Interviewer: The target is a methyltransferase from Palleronia caenipelagi, or possibly one domain of it: MGKRSAYPRRRLDCYDTPPEAVVPLIGHLAPGVRYWEPCAGSGALLTALAGHAMCVGATDIEPRSRLVRRAAAEALTARRIAKAGPETFITNPPYPSNGSKGEPTLGLIRHLAAILPTWMLLPFDFTANQYFASVAPICAKILPIGRVSWMFNGKGGNENSAWVLFDAAHVGPTRFFARQHCERRVCHGV

The starting minibinder is: MIEINLFGMEILDAFNLYDPEKDYSMSALRVIVNGKKYFLVYEVDKNGNEALELLTKEEFKKLLKEKEEEFKGTPSEKIIKKILKIVEE

Predicted complex (target, then binder):
Amino acid sequence: MGKRSAYPRRRLDCYDTPPEAVVPLIGHLAPGVRYWEPCAGSGALLTALAGHAMCVGATDIEPRSRLVRRAAAEALTARRIAKAGPETFITNPPYPSNGSKGEPTLGLIRHLAAILPTWMLLPFDFTANQYFASVAPICAKILPIGRVSWMFNGKGGNENSAWVLFDAAHVGPTRFFARQHCERRVCHGV
Amino acid sequence: MIEINLFGMEILDAFNLYDPEKDYSMSALRVIVNGKKYFLVYEVDKNGNEALELLTKEEFKKLLKEKEEEFKGTPSEKIIKKILKIVEE
């Protein structure tokens, strides 16, 4: 129950972003926005955003696709990415390990948001952790998106997720946006 | 689209309910807005209908009691009872 319930920690290898998870995000992006995916893994999010946003860089500390270059997200700087010209980061990041006080996720938020506005796919209740207080001032938007079908089989997981925008220039309220209606889809490989 | 704007919000804790048989989920955040406690409640039903509402403690308790009756005799009933107990704190 709450953050003290024994929810399993999500593992990146098992939790690629399905296409339906980005649908609520698209309306919050400028058409064709240039983005960098700093935790790209297999490139599933790049595939899901194809046709809606332009991926100008994709990196991961453990790449699982030829489309993804090896680099730690913490090694990215404004100078390193300047030629590609991203306008935002968009990522499904690694989640905190047990006893980590929100790391590595908090460190990624602080580092990436200092460079560009940063969208992250997180558990909806990530914001209820005590350690969230350190990044709460830059939390601009929260888009709950329901339960995500992490196994690409039409079956939702057991927790609600949200897209969260961190923006170092943010002033004013955190804005929560929920979908009016969301069609559930079953995706099959060809 | 549902939009809620919360100035000066602090998030204290969260409550989660997921019922796989009814394909229903609820996520609630206990928040302080201008020194007063509220619950920001997000629900998704089996048809993908969603609600996002800012509720007082009494409104959230009312919602939970309605859900307790709806889920009577299921494992979710016990979870709802636990949430109700914590909300009284």

Designer: All structures and binding effects here are model predictions, and experiments might show something different.

Interviewer: Take replacements E3G, I4P and F7V. Binder Glu3 forms a salt bridge with target Arg175, Ile4 rests on target Phe176, and Phe7 has no lasting contact. If built, would this variant beat the parent sequence?

Designer: Probably not; it is predicted to fall far short, with no reliable placement on the target. Glycine and proline both suit strands poorly and may disrupt the binder's first one, though no replacement is tested alone.

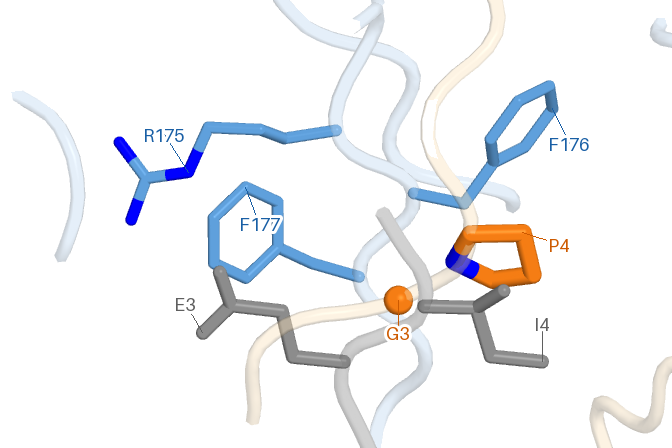
E3G and I4P near target Arg175 and Phe176, with the variant overlaid on the earlier pose, old side chains gray, new ones orange and target residues blue. In every panel, a dashed line is a polar contact in that particular model; only those that persist from model to model count as bonds in the text.

Interviewer: Binder Ser27 touches target Phe124 and hydrogen-bonds to target Asn160, while Phe7 and Gly48 make no steady contact. Do F7S, S27F and G48T impair binding?

Designer: Yes, severely, by prediction, and no dependable complex emerges. A phenyl ring may crowd the serine's space, but the other replacements could also contribute.

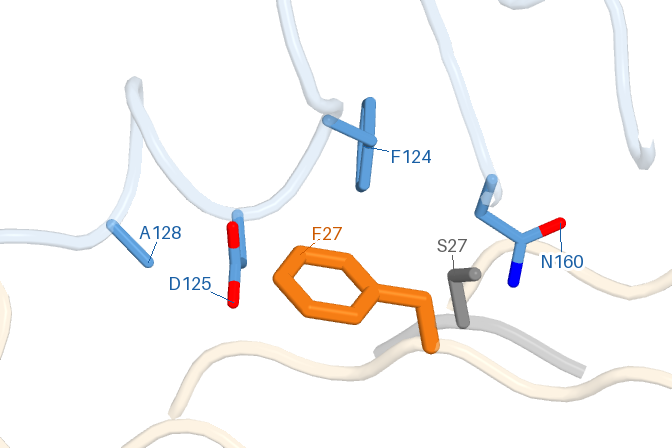
S27F beside target Phe124, Asp125 and Asn160.

Interviewer: Binder Met1 lies against target Phe177, Glu3 pairs with target Arg175, and Tyr24 grazes target Arg147. Does the M1F, E3R, Y24F variant bind more tightly?

Designer: No, less tightly in the model. The new Phe1 and Arg3 both meet target Phe177, and the salt bridge disappears. Putting a positive charge near Arg175 is one plausible cost.

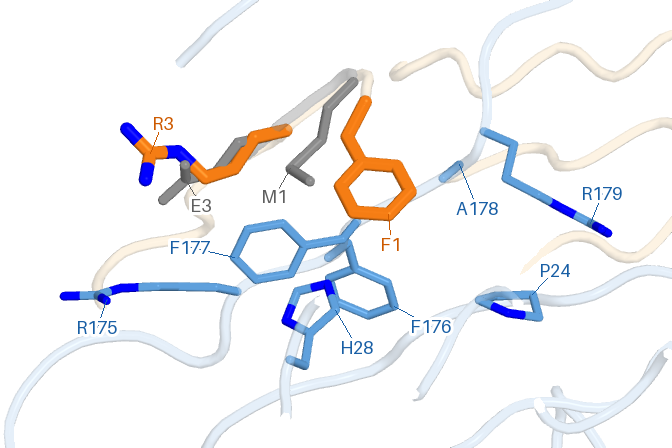
M1F and E3R near target Arg175 and Phe177.

Interviewer: Now A14G, S27L and Y42R. Binder Ala14 touches target Asp125, and Ser27 meets target Phe124 and Asn160. Tyr42 nestles against target Phe124, Pro144, Gly146 and Asn160, hydrogen-bonding to the Gly146 backbone. Would this variant win?

Designer: It is expected to lose heavily, and its position is uncertain. Neighboring binder strands change together, so the cause cannot be singled out.

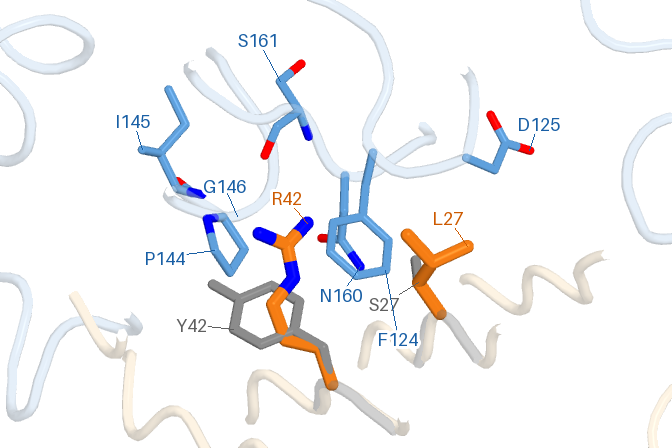
Y42R and S27L, overlaid on the earlier pose, near target Phe124, Pro144 and Asn160.

Interviewer: Is binding impaired by Y42L alone, at that same tyrosine?

Designer: Yes, greatly, the prediction says, and the binder finds no convincing placement. Leucine is hydrophobic, but it lacks the flat ring and the hydroxyl, which probably let tyrosine both cover the patch and bond to the target backbone.

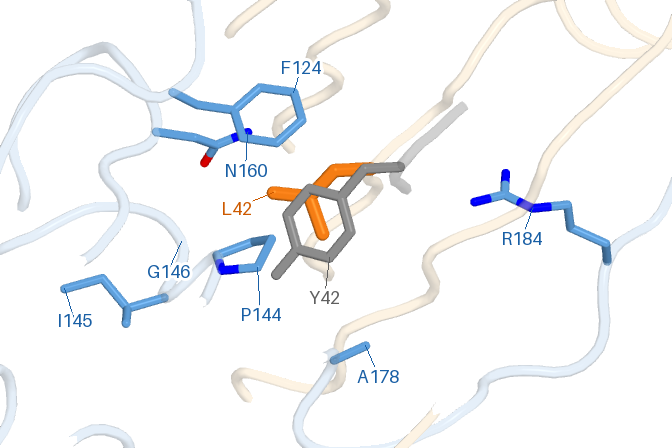
Y42L facing target Phe124, Pro144 and Gly146.

Interviewer: Binder Asp13 brushes target Ala128, Tyr18 lies on target Arg147 and Asn158, and Ser27 bonds to target Asn160. Do D13N, Y18F and S27E tighten binding?

Designer: No, predicted binding is weaker. Phe18 keeps the tyrosine's partners, but Glu27 brings a negative charge near target Asp125, which loses its contacts with binder Ala14 and Asn16. That disturbance may explain the drop.

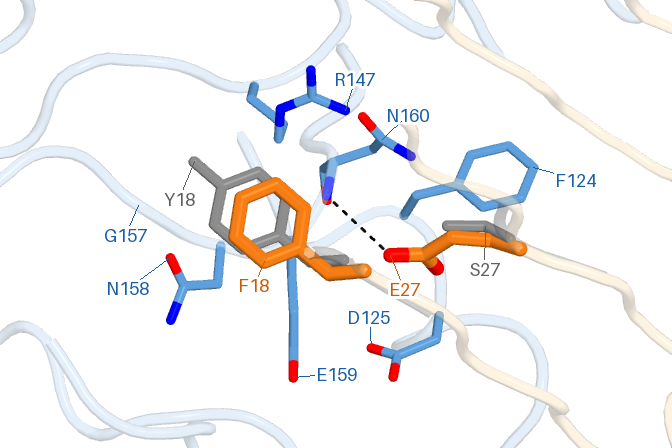
Y18F and S27E near target Asp125, Arg147 and Asn160.

Interviewer: Y42T replaces the tyrosine bonded to target Gly146. Would that variant outdo the parent sequence?

Designer: Probably not; it is modelled as far worse, without a trustworthy pose. Threonine has a hydroxyl, but presumably sits too close to the binder's backbone to reach across or fill the ring's space.

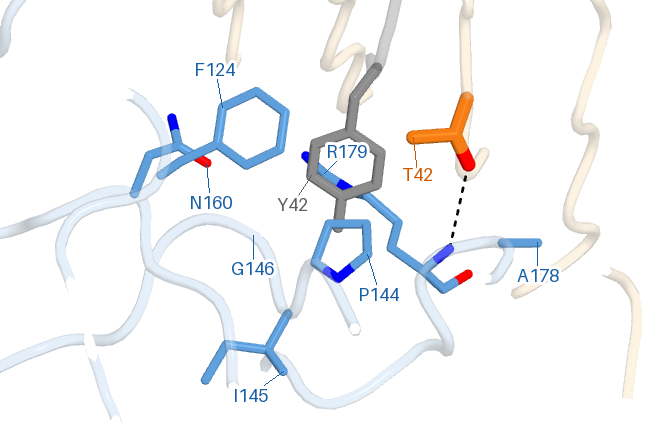
Y42T facing target Phe124, Pro144 and Gly146.

Interviewer: Consider I2L, Y42L and I83Y. Binder Ile2 skims target Phe176, Tyr42 covers the patch around target Pro144, and helical Ile83 has no steady contact. Is binding impaired?

Designer: Yes, the computed loss is large, and the placement is again unresolved. Y42L does this alone, so we learn only that the other replacements fail to rescue it.

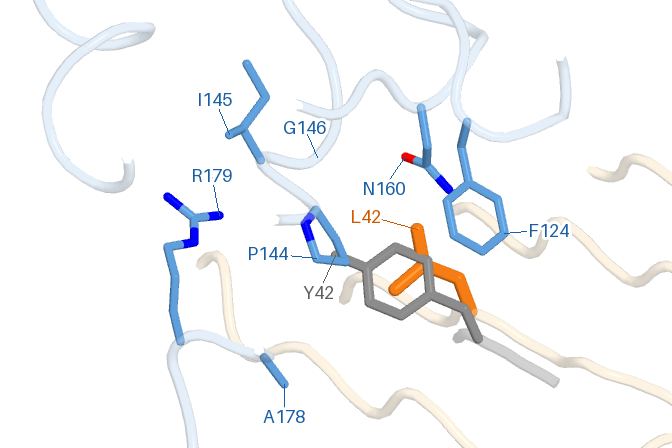
Y42L near target Phe124, Gly146 and Asn160.

Interviewer: Binder Glu50 forms a salt bridge with target Arg179. Does the E50D variant bind more tightly?

Designer: Yes, more tightly by prediction, and it becomes the parent sequence. Asp50 keeps the salt bridge while the binder shifts, adding backbone hydrogen bonds between binder Gly48 and target Arg179, and between binder Tyr18 and target Tyr7. The shorter acid may draw the surfaces into a better fit.

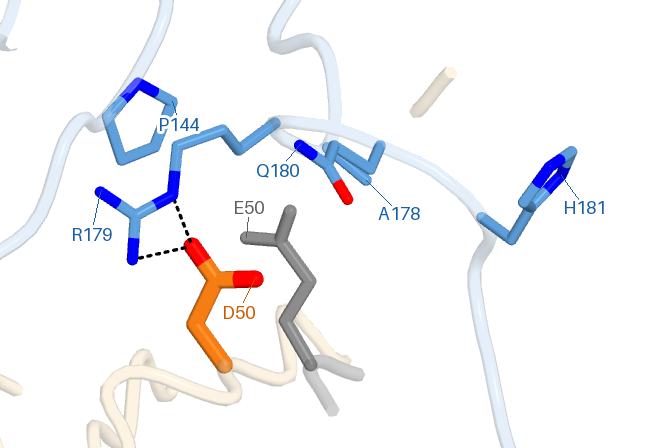
E50D beside target Arg179.

Interviewer: Binder Pro20 sits in a loop without steady target contact. Would a P20Y variant come out ahead?

Designer: Probably not; it is predicted to fall short. Tyr20 reaches target Lys155, but the pose moves and binder Tyr18 loses its bond to target Tyr7. Proline's rigidity may matter more than the added contact.

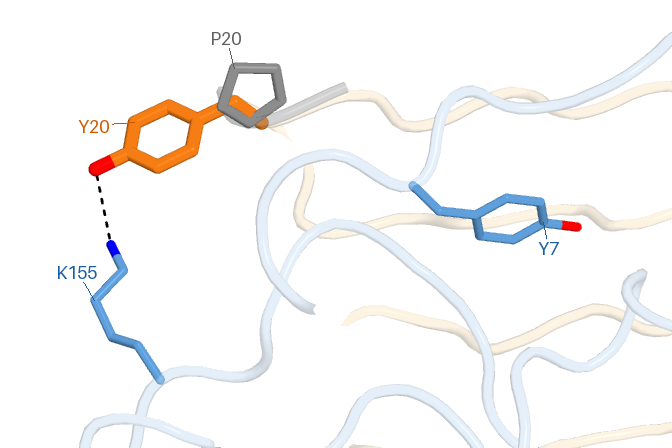
P20Y near target Tyr7 and Lys155.

Interviewer: Binder Leu52 now leans on target Pro144 and Phe176. Does L52A impair binding?

Designer: Yes, sharply in the model. Ala52 touches only Phe176, and the binder's first strand slips: Ile2 switches its backbone pairing from target Phe176 to Ala178, and Ile4 takes over Phe176. Leucine's bulk probably helps hold the alignment.

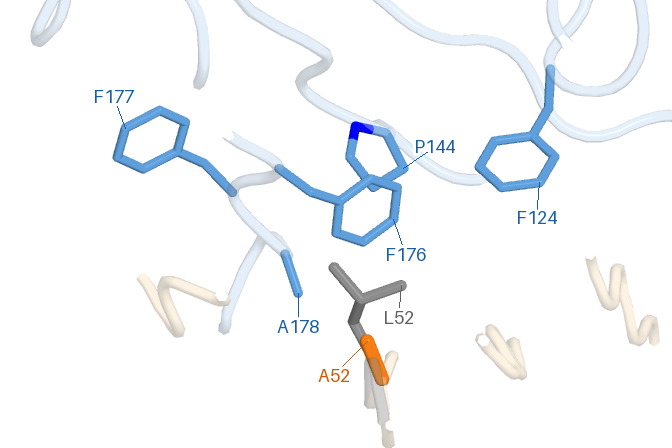
L52A near target Pro144 and Phe176.

Interviewer: Binder Asn5 only brushes target Pro173. Does N5A give tighter binding?

Designer: No, it is computed to be weaker. Ala5 settles against target Pro173 and Arg175, but the same strand slip appears. Asparagine may help shape the loop after that strand, so a light contact need not mean a dispensable residue.

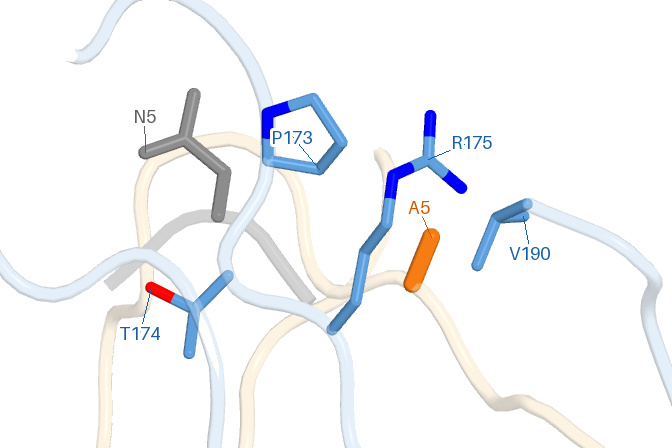
N5A near target Pro173 and Arg175, with the old binder overlaid on the new pose.

Interviewer: Next are N16K, S27D and A51S. Binder Asn16 hydrogen-bonds to target Asp125, Ser27 meets target Phe124 and Asn160, and Ala51 grazes target Arg185. Would this variant beat the parent sequence?

Designer: Most likely, yes; predicted binding improves, and all three carry forward. Lys16 forms salt bridges with target Asp125 and Glu159, while Ser51 makes no lasting contact. Asp27 keeps the Asn160 hydrogen bond but sits near the like-charged Asp125. The lysine may offset that repulsion, though its contribution is not isolated.

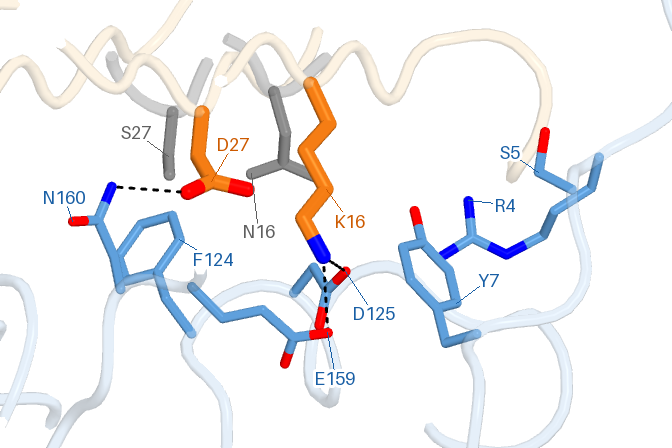
N16K and S27D near target Asp125, Glu159 and Asn160.

Interviewer: Binder Leu12 is a loop residue with no regular target partner. Is binding impaired by L12A?

Designer: No, it is predicted to be roughly preserved, and the parent sequence stays. Ala12 has no steady contact either, so this position probably contributes little directly.

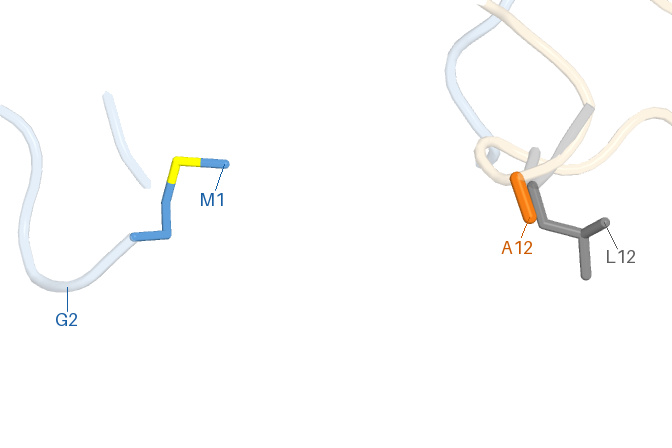
L12A with target Met1 and Gly2.

Interviewer: Take I11E, L12V and D27S. Binder Ile11 touches target Gln130, Leu12 has no partner, and Asp27 bonds to target Asn160 close to Asp125. Does this variant bind more tightly?

Designer: Yes, according to the model, and it is the new parent sequence. The restored Ser27 hydrogen-bonds to both Asp125 and Asn160. Glu11 and Val12 make no steady contacts, but binder Leu6 gains target Phe132 and Met9 gains target Ala128. Lys16 loses its salt bridges. Relieved repulsion and a resettled loop could each contribute.

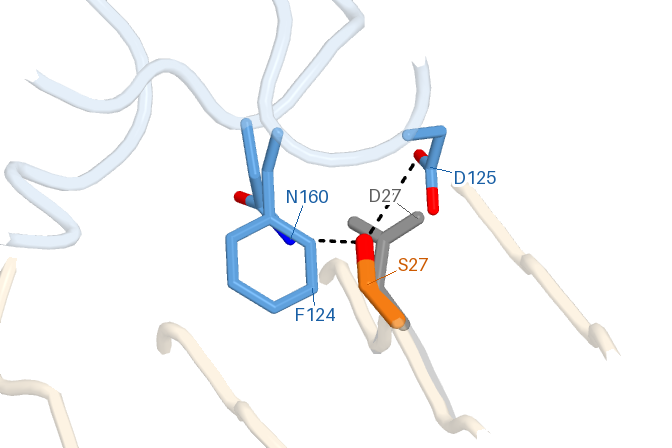
D27S beside target Phe124, Asp125 and Asn160.

Interviewer: Now I2Q, L6F and Y18F. Binder Ile2 pairs with the backbone of target Phe176, Leu6 fits against target Phe132, Thr174 and Phe176, and Tyr18 lies on target Arg147 and Asn158. Would the variant be better?

Designer: Probably not; it is expected to be far worse. Phe18 keeps its contacts, but Gln2 hardly meets Phe176 and Phe6 loses Phe132. Binder Met9 also loses its backbone bonds to target Asn129 and Gln130. The first strand and its loop seem to loosen, though no single replacement can be blamed.

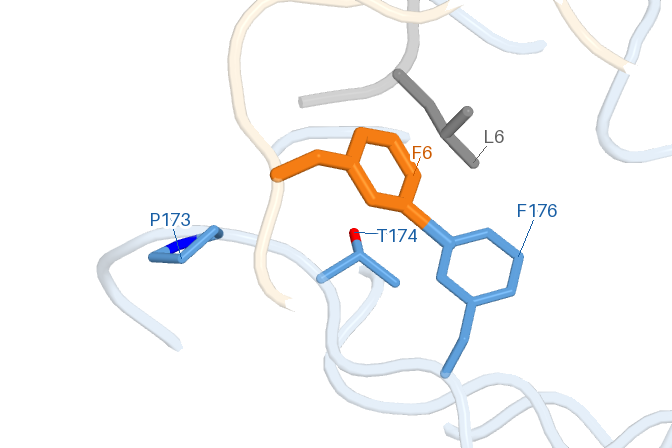
L6F near target Thr174 and Phe176, with the old binder overlaid on the new pose.

Interviewer: Binder Met1 touches target Arg175 and Phe177, Met9 meets target Ala128, Asn129 and Gln130, and Leu52 covers target Pro144, Phe176 and Ala178. Do M1W, M9Y and L52I impair binding?

Designer: Yes, markedly, by prediction. The pose shifts, and although Trp1 keeps its partners, Tyr9 merely grazes target Thr127 and Ile52 loses Pro144. That last loss echoes L52A, suggesting leucine's shape matters, but the dislodged loop could matter as much.

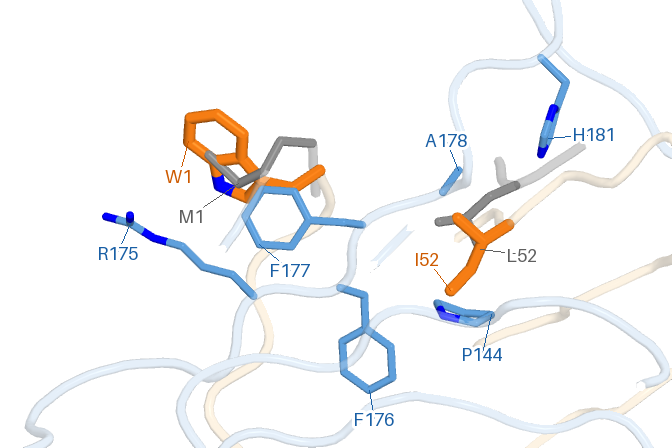
L52I and M1W near target Pro144, Phe176 and Phe177.

Interviewer: Binder Glu3 rests on target Pro173 and Arg175, Tyr18 on target Arg147 and Asn158, and Asp50 pairs with target Arg179. Do E3Q, Y18N and D50Q tighten binding?

Designer: No, modelled binding weakens. Gln3 loses Arg175, Asn18 moves to target Glu159, and Gln50 touches Arg179 without a salt bridge. Binder Gly48 loses its bond there too. Removing acids and a ring from beside these arginines probably costs more than Lys16 recovers by pairing with Glu159 again.

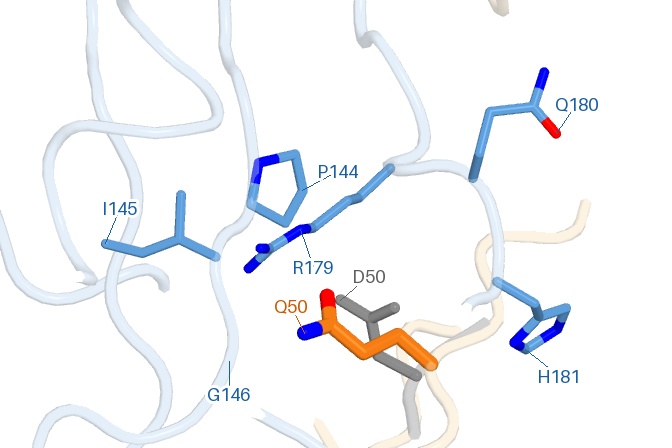
D50Q near target Arg179.

Interviewer: Which design is best overall?

Designer: The one carrying I11E, L12V, N16K, E50D and A51S. It is predicted to bind far better than the start, with a confidently modelled interface: MIEINLFGMEEVDAFKLYDPEKDYSMSALRVIVNGKKYFLVYEVDKNGNDSLELLTKEEFKKLLKEKEEEFKGTPSEKIIKKILKIVEE

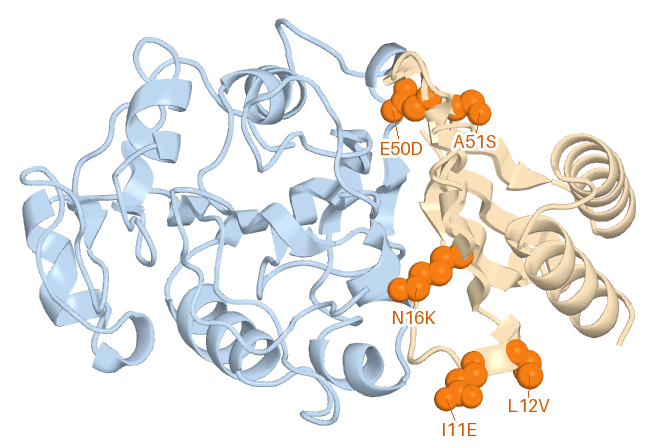
The final complex, with the target pale blue, the binder pale orange and side chains that differ from the start as orange spheres.

Interviewer: What does this target want from a binder?

Designer: The predictions favor tyrosine at binder position 42, covering target Phe124 and Pro144 and bonding to Gly146. They favor leucine at 52, against target Pro144 and Phe176, and a short acid at 50 for target Arg179. Binder Ile2 and Ile4 pair with the target strand at Phe176 and Thr174, followed by Asn5, Leu6 and Met9 in a close-fitting loop.

With less direct evidence, they favor a small polar residue at 27, beside target Asp125 and Asn160, and keeping binder Tyr18, Asp23 and Ser25 around target Arg147. Position 12 appears tolerant.

They disfavor leucine or threonine at 42, alanine at 5 or 52, and tyrosine at 20. Bulk at 27, aromatic rings at 6 or 9, and glycine or proline in the first strand also look risky, although those appear only alongside other replacements.